# Side-chain changes in a minibinder for a Pseudomonas HEPN protein

The target was a HEPN AbiU2-like domain-containing protein from Pseudomonas, and the sequence used may represent just one of its domains.

Target sequence: MNVLNEMTGMTIRHLQLLEGSVAQFFVLTEQAEQGMGEEKGNALLAKAKRDTFGTTVKRLVAVKSLPEVISARFEALVKERNWLVHNSLDDNRKATADEGRFEVFILRLEAIVDEVKALMKEISVRAESFALSRGVLPEDIEAKTAETLKEWRS

The starting design was a 76-residue minibinder with two helices.

Starting sequence: MSEEEREEFEEAEEAIRRAEEIVREEFAKMEEEARRSGEGSSWLIWLYALALLLKLQWRILWRFLRRRDIRRRRRR

The site was mostly helical, taking in target residues from M10 to K49 and from E110 to R153, with loops around Q34 and G135. It mixed nonpolar side chains, such as L17, L28, M120 and W152, with charged ones, such as R13, E128 and K144. The binder's second helix ran along this surface, with its first helix adding contacts alongside.

All structures and binding effects described here were computed, not measured. Each variant changed one binder residue and was compared with the working design, meaning the best so far.

## 1. E31->S

Binder E31, in the first helix, only grazed target G37 and E38. Changing it to serine was predicted to be neutral, so the starting design stayed. S31 had no stable target contact, suggesting that this peripheral position contributed little with either side chain.

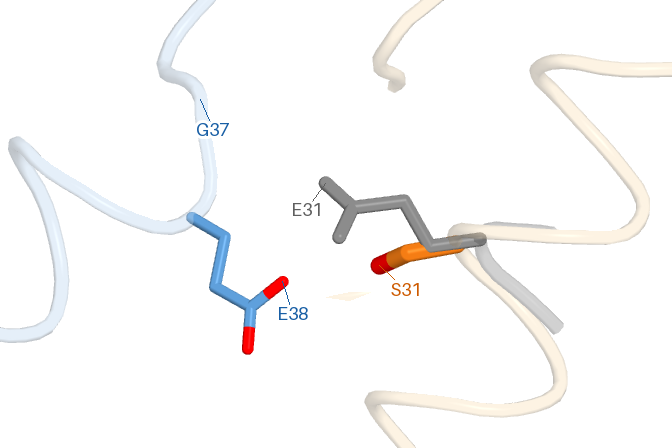
E31->S near target G37 and E38, with the old side chain in gray, the new one in orange and target residues in blue. Dashes in these pictures mark polar contacts in a single prediction; the discussion ignores those that don't recur across predictions.

## 2. E13->Q

In the first helix, binder E13 formed a salt bridge with target R13. The glutamine variant ranked about the same and was not kept. Q13 hydrogen-bonded to the same arginine, so a neutral polar partner could apparently stand in for the charged one.

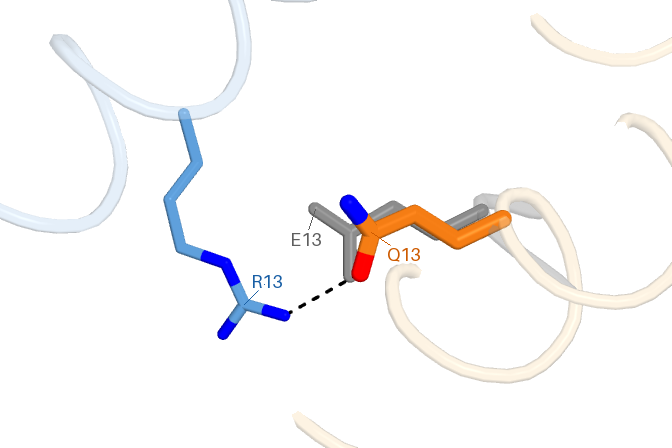
E13->Q beside target R13.

## 3. I16->V

Binder I16, also in the first helix, rested against target L17. Valine made a poorer predicted binder and was dropped. One carbon smaller, V16 hardly reached the leucine. The lost nonpolar contact was the likely cost, and a new salt bridge from binder E20 to target K49 evidently did not repay it.

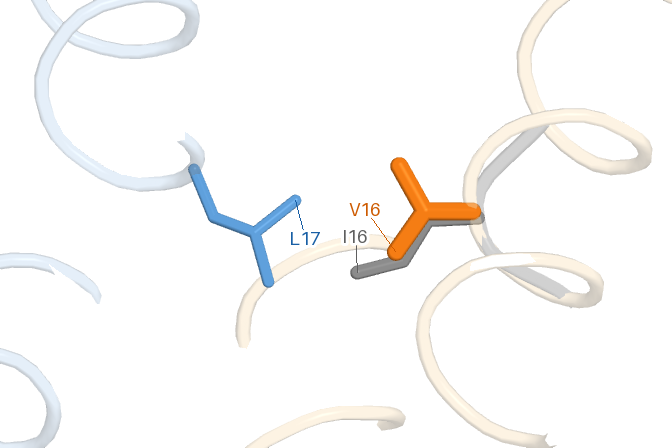
I16->V beside target L17.

## 4. W43->Y

Near the start of the second helix, binder W43 lay against target A32, E33, Q34 and R134 and hydrogen-bonded to the A32 backbone. With tyrosine there, the variant was predicted to bind better and became the working design.

Y43 kept the packing but lost that hydrogen bond. Elsewhere, binder S42 and R63 gained hydrogen bonds to the backbones of target G35 and W152, while binder S41 lost its bond to target M36. The smaller ring may have settled more easily against the loop, though the contacts did not establish a cause.

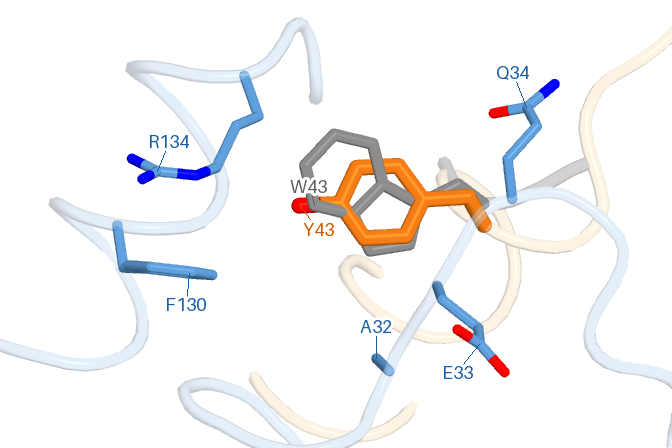
W43->Y among target A32, E33, Q34, F130 and R134.

## 5. D69->E

Binder D69, late in the second helix, had no persistent target contact in the working design. Lengthening it to glutamate left the ranking essentially unchanged, and the change was set aside. E69 found no partner either, which probably explained why the extra reach did not matter.

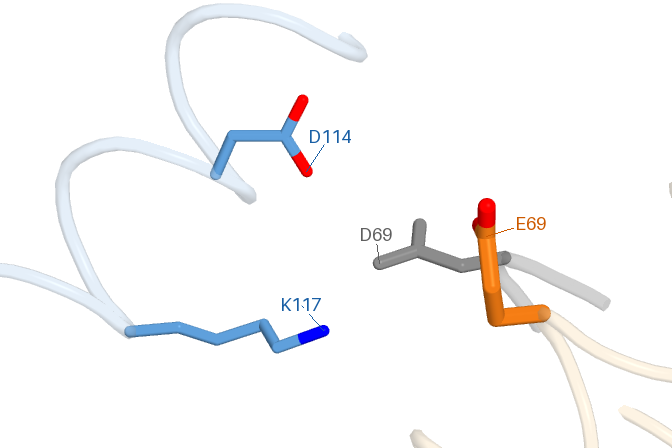
D69->E near target D114 and K117.

## 6. L44->I

Binder L44, early in the second helix, sat against target G135. Its isomer isoleucine was expected neither to help nor to hurt, and leucine stayed. I44 merely brushed target R134, G135 and V136, so a snug fit to this loop seemed dispensable.

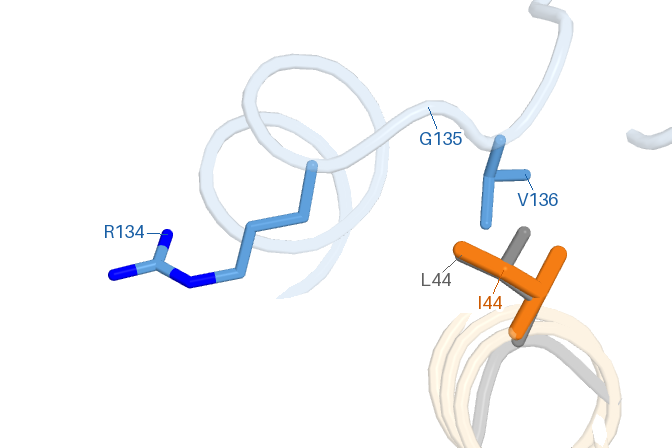
L44->I beside target R134, G135 and V136.

## 7. W58->Y

Midway along the second helix, binder W58 pressed against target M120, K121 and S124 and hydrogen-bonded to the serine. The tyrosine variant was predicted to bind about as well and was not adopted. Y58 covered the same residues without the hydrogen bond, suggesting that the packing mattered more than that polar link.

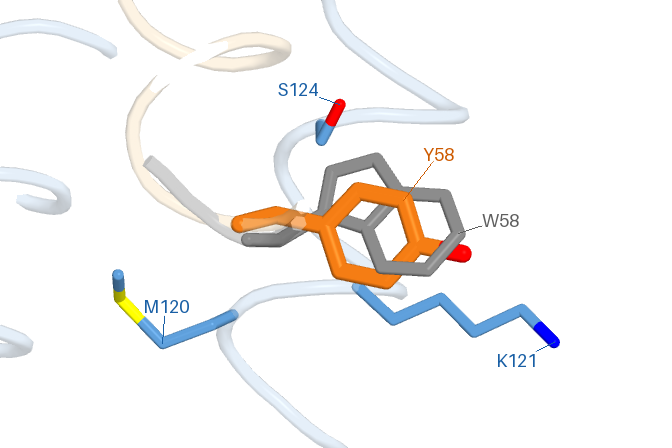
W58->Y against target M120, K121 and S124.

## 8. L47->Y

Binder L47, in the second helix, nestled among target L28, F130, A131 and R134. Tyrosine there ranked level with the working design, which therefore stood.

Y47 kept those neighbors, reached target A32, E33 and Q34, and hydrogen-bonded to the Q34 backbone. Meanwhile, binder Y43 lost its hold on A32 and E33. One tyrosine seemed to take over surface from the other, a reminder that a residue's new contacts need not be a net gain.

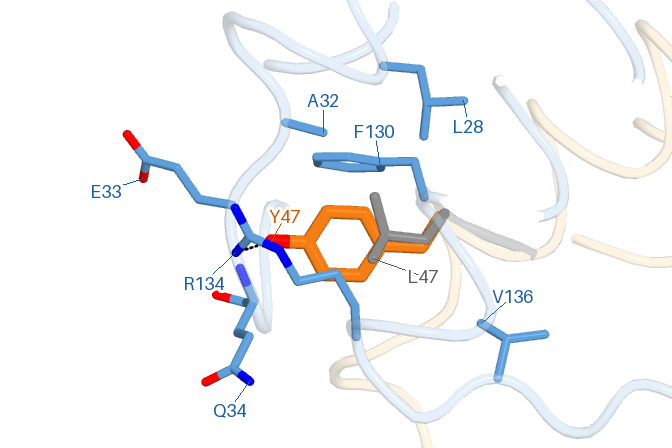
L47->Y among target L28, A32, E33, Q34, F130, R134 and V136.

## 9. R72->K

Toward the end of the second helix, binder R72 formed salt bridges with target E110 and D114. Lysine was predicted to be neutral, so arginine remained. K72 paired only with E110, implying that the link to D114 added little at this edge of the site.

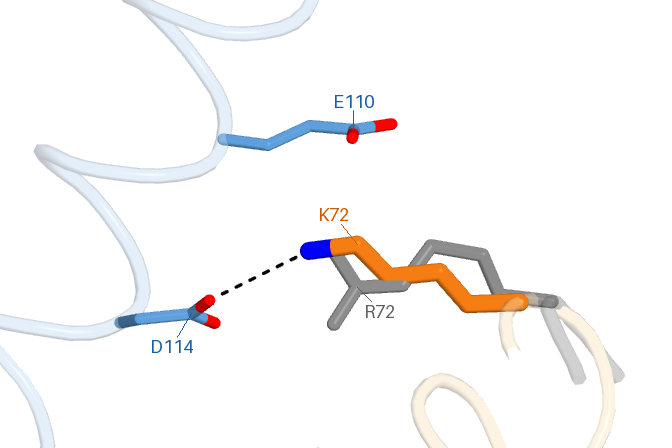
R72->K near target E110 and D114.

## 10. A19->R

The methyl group of binder A19, in the first helix, touched target W152. The arginine variant ranked worse and was discarded.

R19 contacted both T148 and W152 of the target, but the arrangement around the tryptophan shifted. Binder R18 lost contact with it, and binder R63 traded a hydrogen bond to its backbone for packing. A long, charged side chain may have crowded a spot that suited a small one.

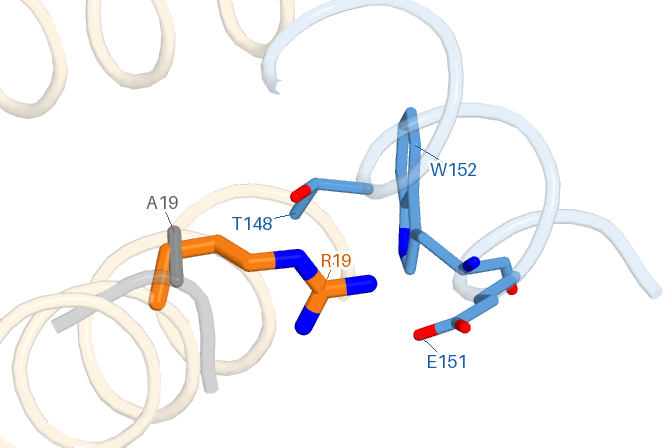
A19->R near target T148, E151 and W152.

## 11. K55->L

Binder K55, in the middle of the second helix, formed a salt bridge with target E128, leaned on T145 and shared a backbone hydrogen bond with S124. Leucine was predicted to be deleterious, and lysine was retained.

L55 lay against S124 and E128 but made none of the former interactions. The likely penalty came from leaving an acidic group beside a hydrocarbon, without its positive partner.

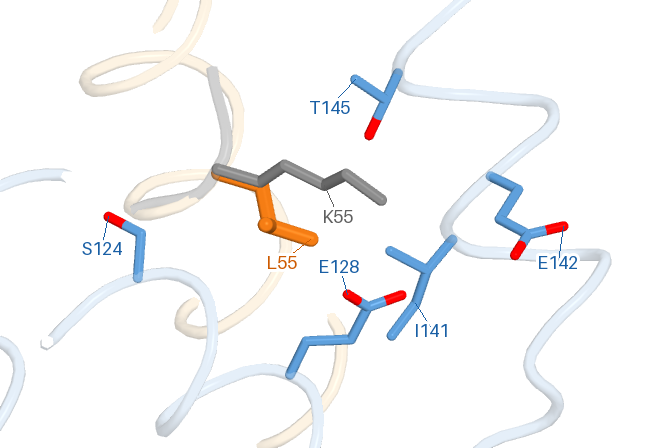
K55->L among target S124, E128, I141, E142 and T145.

## 12. L61->Y

In the second helix, binder L61 touched target H14, L17, K117 and M120. Tyrosine gave a better predicted binder, and this variant, which also carried Y43, became the working design.

Y61 preserved those contacts, extended to target V116 and hydrogen-bonded to H14. Tyrosine plausibly suited this mixed patch because its ring could cover nonpolar surface while its hydroxyl offered the histidine a partner. The variant did not separate those contributions.

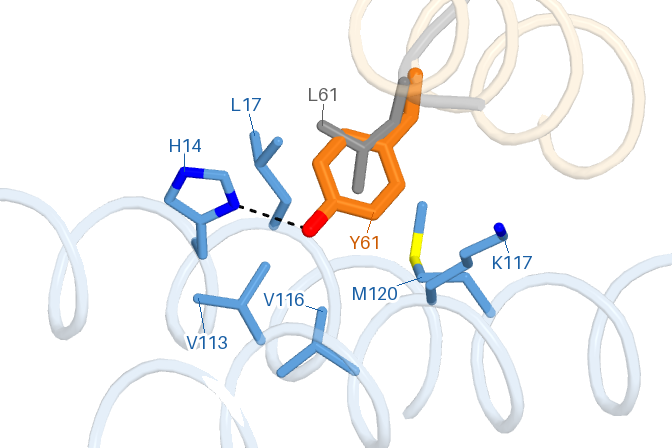
L61->Y among target H14, L17, V113, V116, K117 and M120.

## 13. W46->F

Binder W46, early in the second helix, contacted target M36, E38, G41 and L45 and hydrogen-bonded to the M36 backbone. Phenylalanine made no appreciable difference to predicted binding and was not carried forward. F46 lost the hydrogen bond and E38 but picked up target V27 and A32, so new nonpolar packing may have balanced the losses.

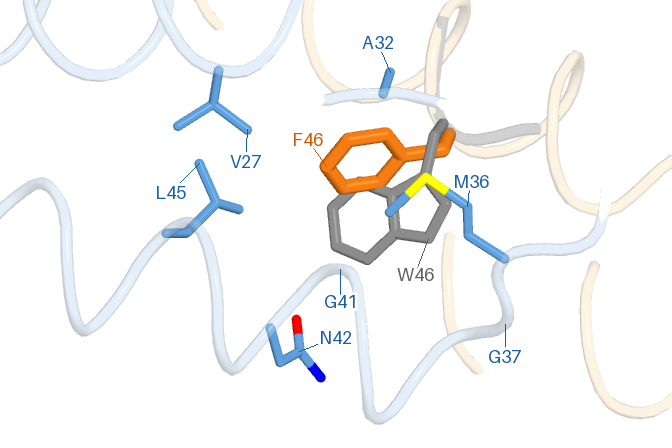
W46->F among target V27, A32, M36, G37, G41, N42 and L45.

## 14. F9->E

Binder F9, in the first helix, lay across target M10, R13, H14 and L17. The glutamate variant was predicted to bind far worse and was rejected.

E9 formed a salt bridge with target R13 but gave up all of the ring's packing, and binder E10 lost its own bridge to that arginine. The change probably uncovered a largely nonpolar patch while merely reassigning an existing charge pair.

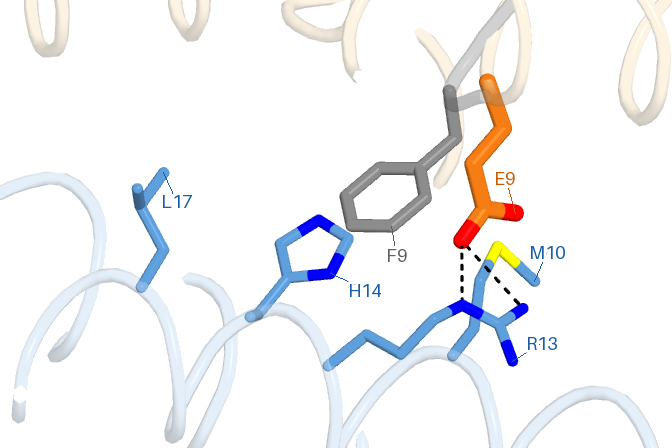
F9->E beside target M10, R13, H14 and L17.

## 15. E31->T

In the working design, binder E31 sat close to target E38, another negative charge. Replacing it with threonine had little effect on the ranking, so glutamate stayed. Like serine earlier, T31 made no lasting target contact. Any repulsion it relieved was presumably weak.

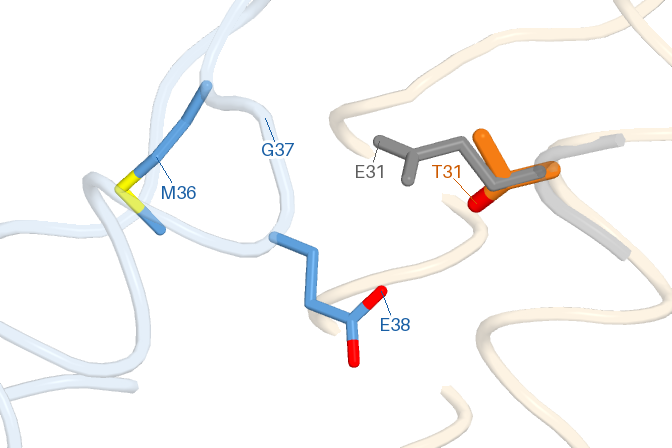
E31->T near target M36, G37 and E38.

## 16. Q57->K

Binder Q57, central in the second helix, hydrogen-bonded to target S21 and Q24. Lysine was predicted to be neutral, leaving the working design in place. K57 bonded to the same residues, suggesting that a long side chain able to donate hydrogen bonds served here, charged or not.

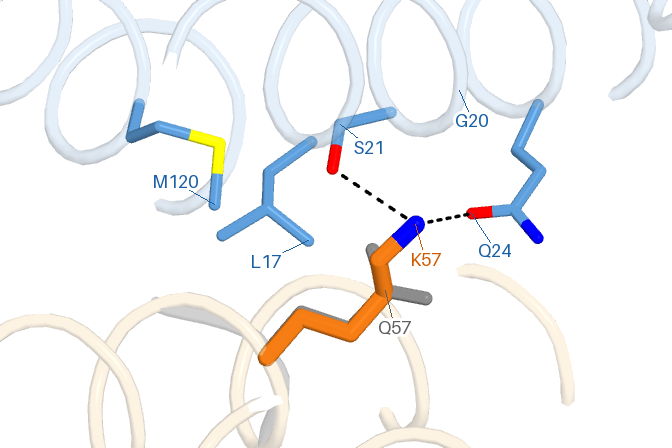
Q57->K among target L17, G20, S21, Q24 and M120.

## The final design

The best design overall was variant 12, carrying W43->Y + L61->Y. It ranked better than the start, and its interface was predicted with confidence.

Final sequence: MSEEEREEFEEAEEAIRRAEEIVREEFAKMEEEARRSGEGSSYLIWLYALALLLKLQWRIYWRFLRRRDIRRRRRR

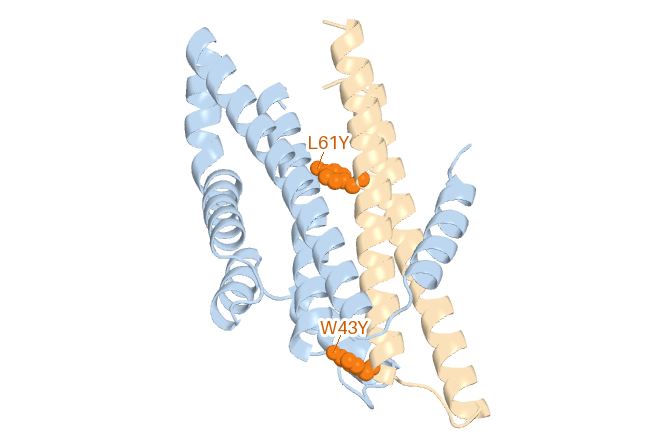
The whole final complex, with the target in pale blue, the binder in pale orange and the changed side chains as orange spheres.

## What this target wants from a binder

The predictions favored covering the target patch around H14 and L17 with substantial side chains: phenylalanine at binder position 9, isoleucine over valine at 16, and tyrosine at 61, where it could also hydrogen-bond. They also preferred tyrosine to tryptophan at 43, lysine at 55 opposite target E128, and a small alanine at 19 beside target W152.

Binder positions 46 and 58 each accepted another aromatic residue, 47 took leucine or tyrosine, and 13 and 57 tolerated polar substitutes that still engaged their partners. Binder Y48, L50, L52, L54, L56 and I60 supplied much of the remaining packing, but were never varied. The changes tried at peripheral positions 31, 44, 69 and 72 made little predicted difference.

The predictions argued against shortening residue 16, placing a bulky charged residue at 19, and making 55 nonpolar. Above all, they disfavored trading the aromatic ring at position 9 for a charge, even one that formed a salt bridge.